The target is an HTH cro/C1-type domain-containing protein from Pseudomonas. Its site is mostly helical, with hydrophobic side chains alongside polar and positively charged ones. The binder is a nanobody.

Target sequence: MKKKSTSKKHRPFNALREARNKLGLSQLELAIEFDVARTTIITAEKTSPRPWMTIACLGLGSLMFVDQGVKTLSGERFSSLRERLGLTPGSLGSKLGFAESTIMTWERTSPPAWAHPAMIGLTVLSLVG

Starting nanobody: DVQLVESGGGLVQAGGSLGLSCAASGTSFSYILMGWYRQAPGKQREMVATSFGGGSTVYADSAKGRFTISRDNAKNTVYLQMNSLKPEDTAVYYCNYLVLDDDGLFYLYWGQGTQVTVSS

Folding the sequences together gives this model.
């Protein structure tokens, strides 16, 4: 019995899927780079991405171009990068999709691994945007 | 420290062409972004063209179709070819580089500028 192959999947636009495809990464590979669960990526591509995700893809592309990996930032380095961008914890939170208190907690402890490419992405956007 | 040196500016008639270059000297870094900005008298500095890692480029609307940015990664040099120049292109042109160190910190460097003057 021959299976019909002709259902046309109509995917709504998803900025994370587009950014990931431009990087040439699978959902698993992107999840590994960001140090998040694969289901975090899958869910974001089925619904809508959080602001940090597409920003971090831009920064990840920059790292890949120079053949460098994602590095975990200390809270102090994360704070220093925010200050170089001229952002308060509140305004950085708005750009990444987090509360001010979350940013301040990361500065006292450490941010997620994806914050490294996200801060690079914000810097690139500040120059071109 | 990285030092950026622009060259290629000068005086040119409207409709003419100029090529600018910007070379980085000093310690070798990972270069994420190389770009060109300009500042005309009495105006704010504005982006003209930017070359990203991976070969992507962005142009200001005023530059599209007339200006071409390119880079030579082996020489850590960025170029701006400017064609069909107009008097309103008269400005000091600055290059900038966004660089990444081994610790994951990044830094923005600017050149001192080169004058481009387009006479009518």
């Amino acid at each position: 019995m021959k299976k019909k192959s002709t259902s046309k999947k109509h995917r709504p636009f998803n900025a994370l899927r587009e950014a990931r495809n431009k990087l040439g990464l699978s959902q698993l590979e992107l999840a590994i780079e960001f140090d998040v669960a694969r289901t975090t990526i899958i869910t974001a591509e089925k619904t809508s991405p959080r602001p940090w995700m597409t920003i971090a893809c831009l920064g990840l592309g920059s790292l890949m171009f120079v053949d460098q990996g994602v590095k975990t930032l200390s809270g102090e380095r994360f704070s220093s990068l925010r200050e170089r961008l001229g952002l308060t914890p509140g305004s950085l939170g708005s750009k990444l999709g987090f509360a001010e208190s979350t940013i301040m907690t990361w500065e006292r402890t450490s941010p997620p691994a994806w914050a490294h490419p996200a801060m690079i992405g914000l810097t690139v956007l500040s120059l071109v945007g | 420290d990285v030092q950026l040196v622009e060259s290629g500016g000068g005086l040119v008639q409207a409709g003419g062409s100029l090529g600018l270059s910007c070379a980085a000297s000093g310690t070798s870094f990972s270069y994420i972004l190389m770009g060109w900005y300009r500042q005309a008298p009495g105006k704010q500095r504005e982006m003209v063209a930017t070359s990203f890692g991976g070969g992507s480029t962005v142009y200001a609307d005023s530059a599209k179709g007339r200006f071409t940015i390119s880079r030579d990664n082996a020489k850590n040099t960025v170029y701006l070819q400017m064609n069909s120049l107009k008097p309103e292109d008269t400005a000091v042109y600055y290059c900038n580089y966004l660089v990444l160190d081994d610790d994951g910190l990044f830094y923005l460097y600017w050149g001192q500028g080169t004058q481009v003057t387009v006479s009518s």

All structures and binding outcomes here are computational predictions, not measurements. Numbering is sequential along each chain, with no antibody scheme. Substituted positions belong to the binder, and the residues they contact belong to the target. Each design modifies the current lead, initially the starting nanobody.

## Design 1

Problem: In CDR3, D101 grazes target Q68, D102 grazes Q68 and K71, and L108 rests on L127. What does D101Y/D102W/L108D do?

Solution: The modelled interface deteriorates sharply. No reliable pose emerges, so contacts cannot explain why, though a charge beside hydrophobic L127 may be costly.

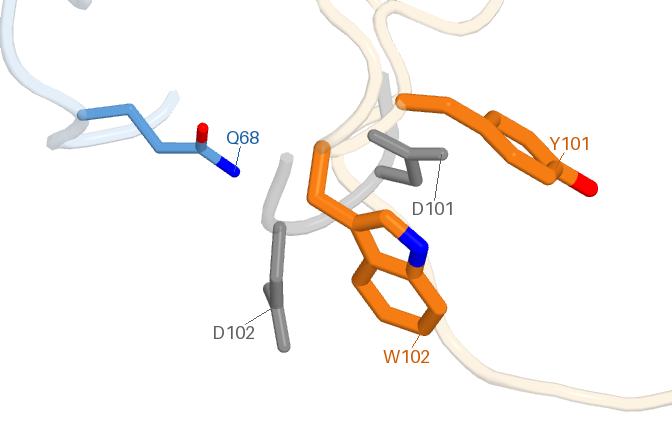
D102W and D101Y are laid onto the earlier pose near target Q68, with old side chains gray, new ones orange and target residues blue. Dashes in these pictures mark polar contacts in a single prediction; some don't hold up in repeat predictions, and the text doesn't count them.

## Design 2

Problem: Y31 brushes target F65 and V66, I32 meets S62, and F52 covers V124 and V128. How does Y31Q/I32V/F52K fare?

Solution: It is inferior by the score. Q31 and V32 keep similar contacts, but K52 only skims V124. Losing aromatic cover over two valines is the likely cost.

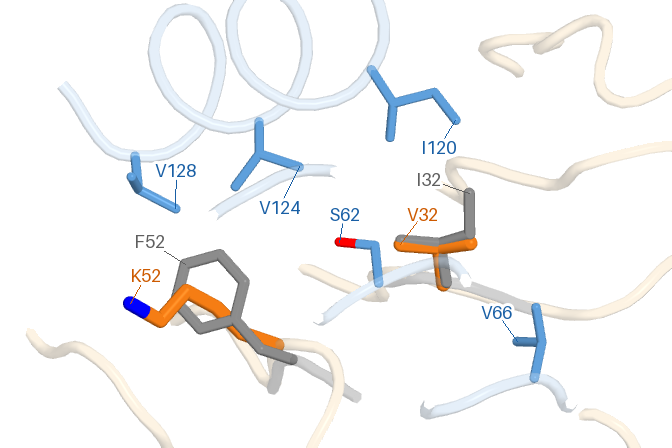
I32V and F52K appear with target S62, V124 and V128.

## Design 3

Problem: S30 contacts target V66 and hydrogen-bonds to Q68, G54 grazes F65, and D103 forms a salt bridge with R77. What follows from S30R/G54S/D103E?

Solution: The score hardly moves. R30 keeps V66, while the hydrogen bond and salt bridge disappear, suggesting that neither is essential here.

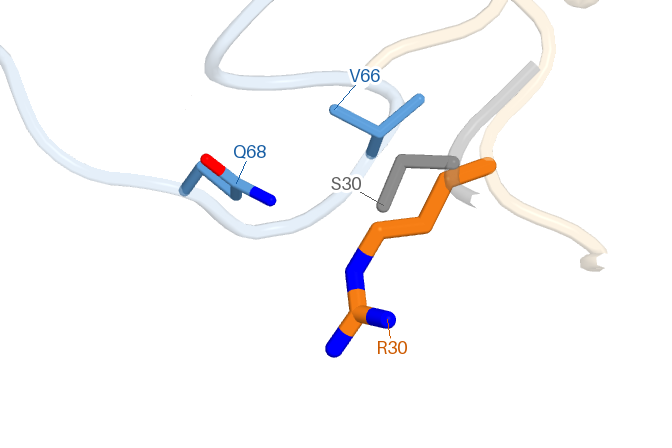
S30R is shown with target V66 and Q68.

## Design 4

Problem: I32 in CDR1 lies against target S62, and T50 in CDR2 against V128. What is the effect of I32R/T50V?

Solution: The pair is predicted to destabilize the complex greatly. V50 keeps V128 and binder Y31 settles onto F65 and V66, but R32 finds no lasting partner. Arginine may be too long and charged for this spot.

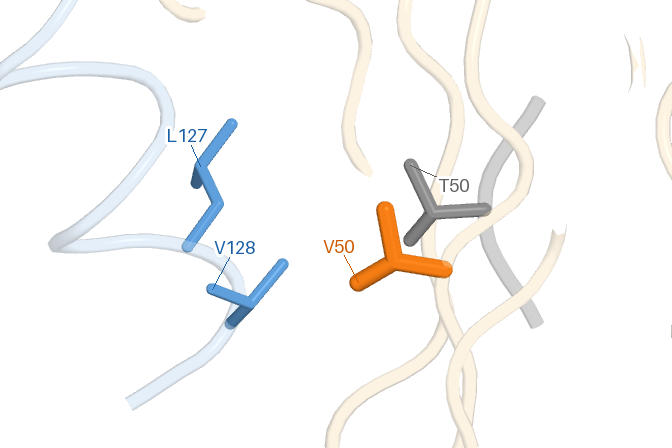
T50V appears with target L127 and V128.

## Design 5

Problem: D103 lies against target R77 and pairs with its charge, while L108 contacts L127. How does D103E/L108V compare?

Solution: The modelled interface improves greatly, making this the current lead. E103 keeps the salt bridge and V108 still meets L127, so contacts leave the gain unexplained. D103E also occurs in the neutral Design 3, which tentatively points to the compact valine.

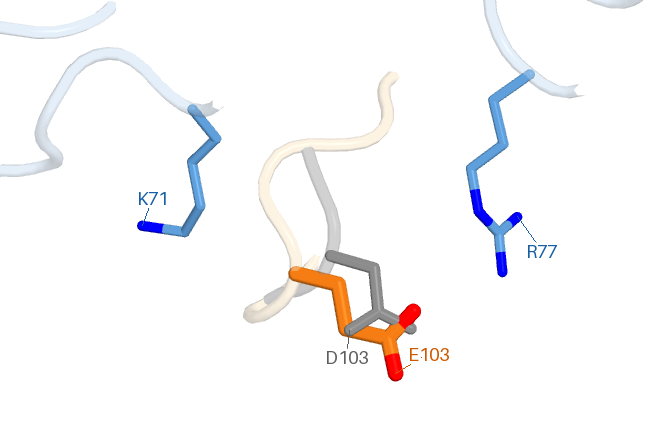
D103E is shown with target K71 and R77.

## Design 6

Problem: L100 now rests on target L63 and Q68, and D102 skims Q68 and K71. What happens with L100G/D102G?

Solution: The result is far inferior by the score. G100 loses contact, and binder D101 and E103 lose their Q68 hydrogen bond and R77 salt bridge, respectively. Two glycines probably remove packing and loosen CDR3.

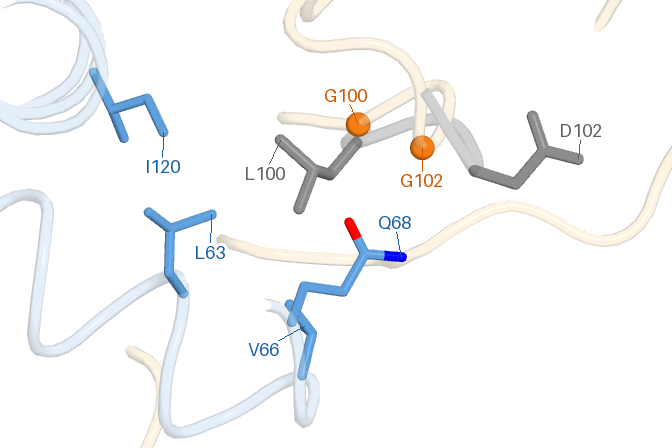
L100G and D102G appear with target L63, V66, Q68 and I120.

## Design 7

Problem: Y31 brushes target F65 and V66, L100 meets L63 and Q68, and Y107 lies along R84. What does Y31W/L100R/Y107R do?

Solution: It is predicted to destabilize the complex severely. R100 hydrogen-bonds to Q68 but leaves L63, and R107 sits near the equally positive R84. Repulsion and lost hydrophobic contact may both contribute.

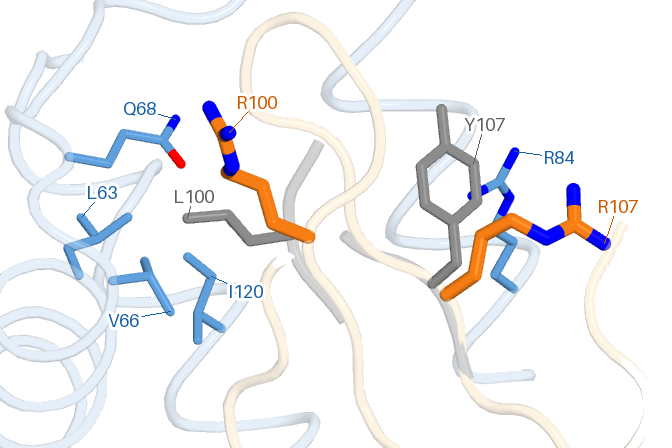
L100R and Y107R are shown with target L63, Q68 and R84.

## Design 8

Problem: T50 contacts target V128, and L105 leans on R77. How does T50I/L105K fare?

Solution: The modelled interface deteriorates. Both contacts persist, but lysine brings positive charge to R77, a plausible penalty that cannot be separated from T50I.

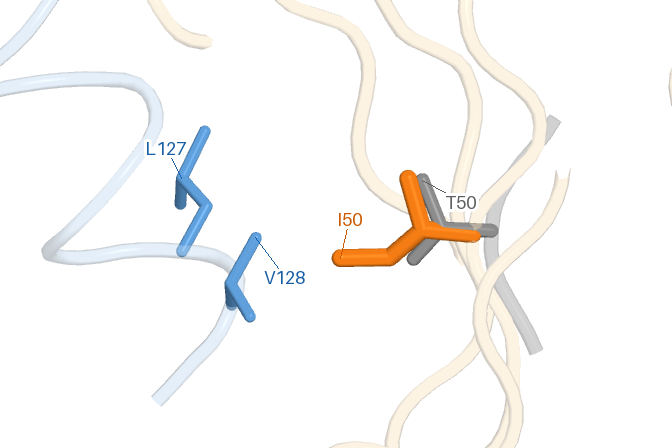
T50I appears with target L127 and V128.

## Design 9

Problem: G54 grazes target F65. F106 nestles among L81, M119, I120 and T123, its backbone hydrogen-bonded to R84. What comes of G54I/F106I?

Solution: Predicted stability is about the same. I54 gains packing against F65, while I106 keeps only L81, I120 and T123. The aromatic ring seems dispensable, although the substitutions could offset each other.

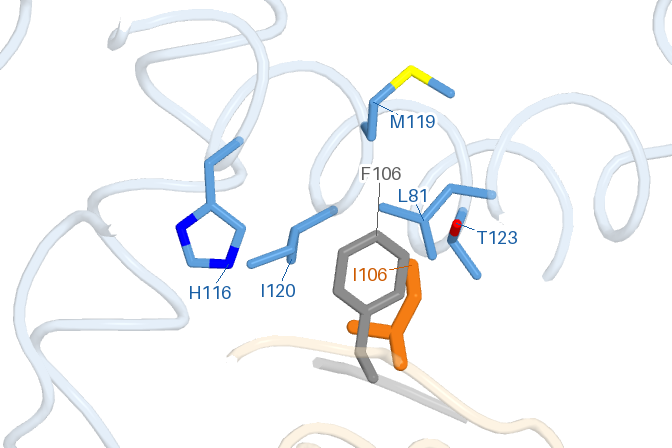
F106I is shown with target L81, M119, I120 and T123.

## Design 10

Problem: E103 pairs with target R77, the G104 backbone hydrogen-bonds to H116, and Y107 rests on R84. What does E103Q/G104Q/Y107Q bring?

Solution: By the score, it is far inferior. All three interactions fade, though Q104 reaches K71. The loss of several CDR3 anchors together is the likely cause.

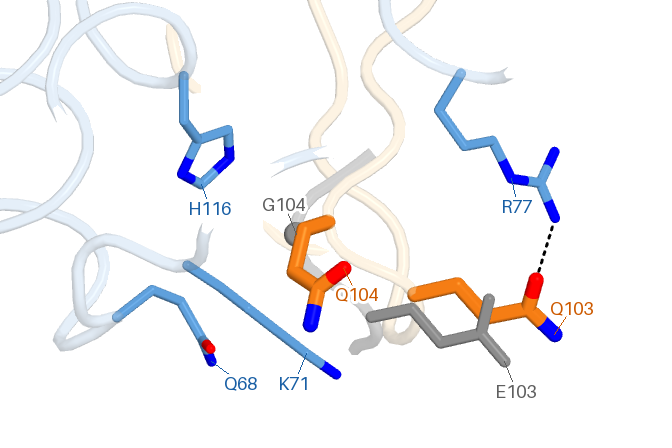
G104Q and E103Q appear with target K71, R77 and H116.

## Design 11

Problem: G53 skims target F65, and the D101 backbone hydrogen-bonds to Q68. How does G53Y/D101E compare?

Solution: It roughly ties the current lead, which stays. Y53 spreads over L58, G61, S62 and F65, while E101 disengages. Gain and loss may cancel.

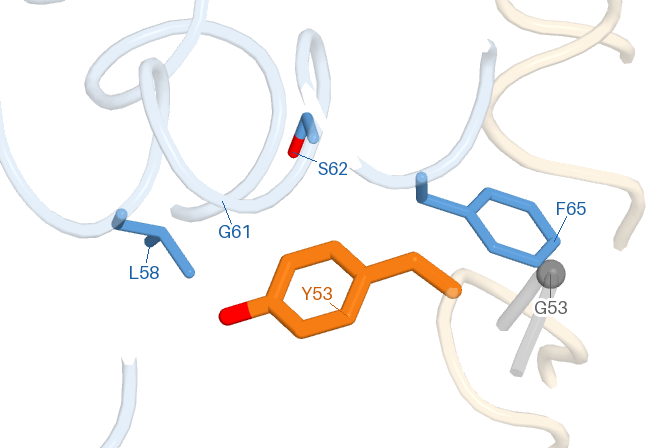
G53Y is shown with target L58, G61, S62 and F65.

## Design 12

Problem: G54 brushes target F65, L105 leans on R77, and F106 fills the patch around L81 and I120. What happens with G54S/L105D/F106P?

Solution: The combination is predicted to stabilize the complex and becomes the current lead. D105 takes over the R77 salt bridge from binder E103. P106 loses M119 but retains L81, I120, T123 and the backbone bond to R84, while binder L98 and L100 gain V124 and I120, respectively. Charge pairing and a loop stiffened by proline may both help, but neither is isolated.

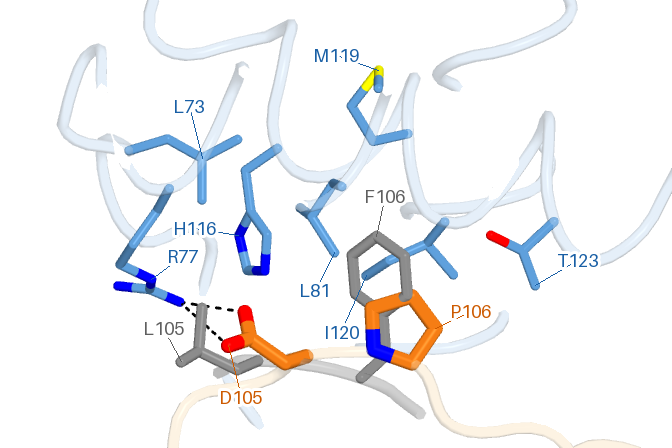
F106P and L105D appear with target R77, L81, I120 and T123.

## Design 13

Problem: I32 meets target S62, T50 meets V128, and P106 sits on L81, I120 and T123. What follows from I32T/T50Y/P106Y?

Solution: The modelled interface deteriorates badly. T32 and Y106 add hydrogen bonds and Y50 reaches L127, yet binder L98 loses T123, V124 and L127. The bulky tyrosines may pry this hydrophobic contact apart.

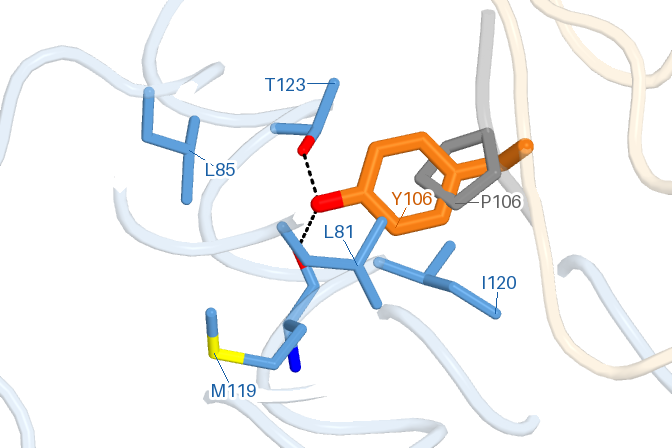
P106Y is shown with target L81, M119, I120 and T123.

## Design 14

Problem: S30 rests on target V66, and Y31 grazes F65. What does S30K/Y31T do?

Solution: The score stays level. K30 adds contact with Q68 and a hydrogen bond to the V66 backbone, while T31 remains peripheral. This edge of the interface appears tolerant.

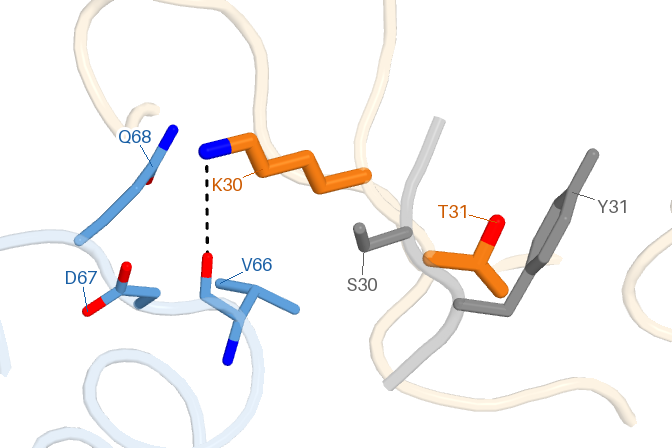
S30K and Y31T appear with target V66, D67 and Q68.

## Design 15

Problem: Through their backbones, D102 hydrogen-bonds to target K71, and G104 to Q68 and H116. How does D102N/G104S fare?

Solution: The modelled interface holds steady. N102 loses its bond, but S104 bonds to all three target residues, perhaps compensating.

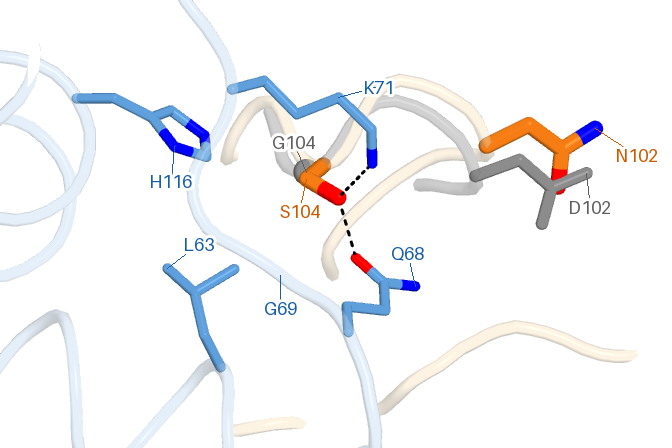
G104S and D102N are shown with target Q68, K71 and H116.

## Design 16

Problem: Y31 skims target F65, I32 contacts S62, and M34 has no consistent target partner. What comes of Y31T/I32L/M34S?

Solution: Predicted stability changes little, despite some lost packing elsewhere. L32 still meets S62, suggesting that a similarly sized hydrophobic residue serves equally well.

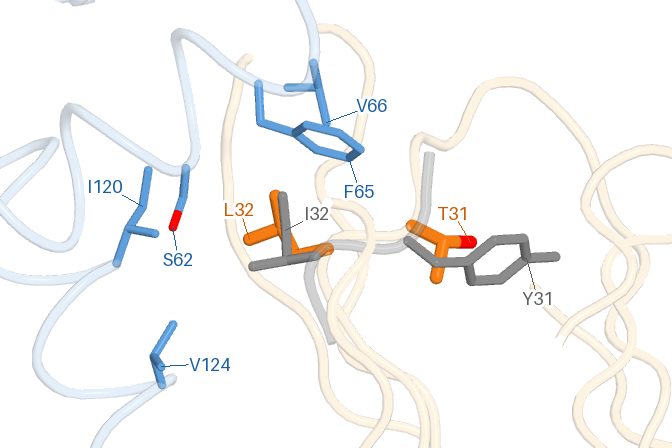
I32L and Y31T appear with target S62, F65 and V66.

## Design 17

Problem: T50 lies against target V128, while G53 and S54 brush F65. What is the effect of T50R/G53L/S54G?

Solution: This design is far inferior by the score. R50 keeps V128 and L53 meets F65, but binder Y37 loses its packing against L127. A long, charged residue probably fits poorly on this hydrophobic surface.

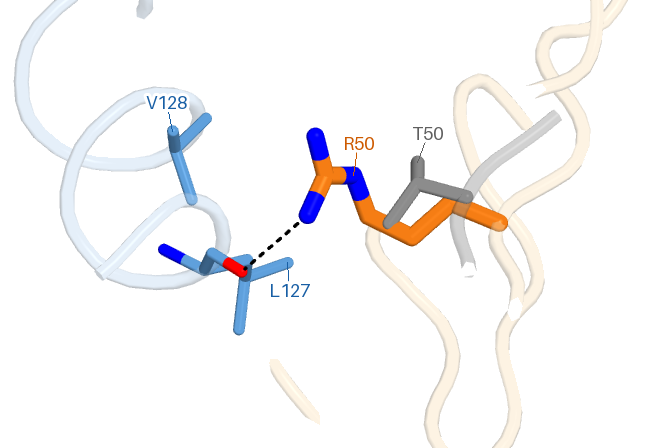
T50R is shown with target L127 and V128.

## Design 18

Problem: S30 contacts target V66, and F52 covers V124 and V128. How does S30F/F52Y compare?

Solution: The score is essentially unchanged. F30 adds Q68 and Y52 covers both valines, so keeping an aromatic ring there seems sufficient.

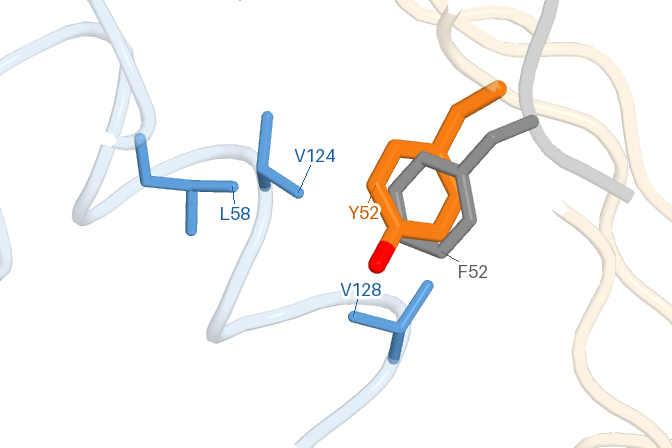
F52Y appears with target L58, V124 and V128.

## What this target wants

The best design overall is Design 12, far superior to the start by the score and carrying G54S/D103E/L105D/F106P/L108V.

Final sequence: DVQLVESGGGLVQAGGSLGLSCAASGTSFSYILMGWYRQAPGKQREMVATSFGSGSTVYADSAKGRFTISRDNAKNTVYLQMNSLKPEDTAVYYCNYLVLDDEGDPYVYWGQGTQVTVSS

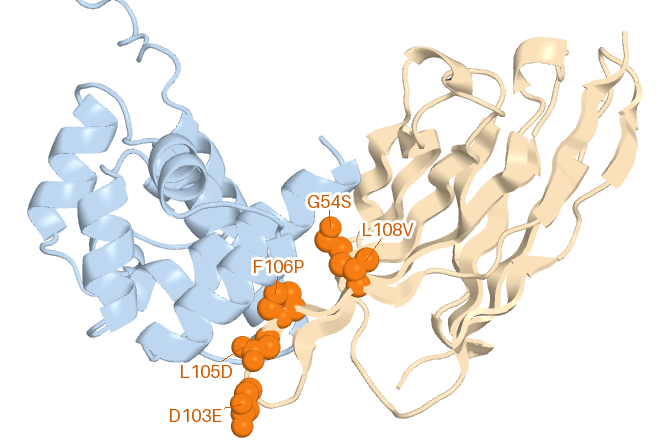
The final complex shows the target in pale blue, the binder in pale orange and the substituted side chains as orange spheres.

The predictions favor hydrophobic cover over target T123, V124, L127 and V128, supplied by binder L33, Y37, L98, V108 and an aromatic residue at 52. They also favor keeping threonine at 50 and isoleucine or leucine at 32. In CDR3, they prefer leucine at 100, an acid at 103 or 105 for target R77, a small residue at 104, a nonpolar one such as proline at 106, and tyrosine at 107 against target R84. Binder positions 30, 31 and 54 appear permissive.

The predictions disfavor positive charge beside target R77 or R84, charged residues on the hydrophobic surface, and bulk that displaces existing packing, even when it adds hydrogen bonds. Because every design combines substitutions, these preferences at single positions remain inferences.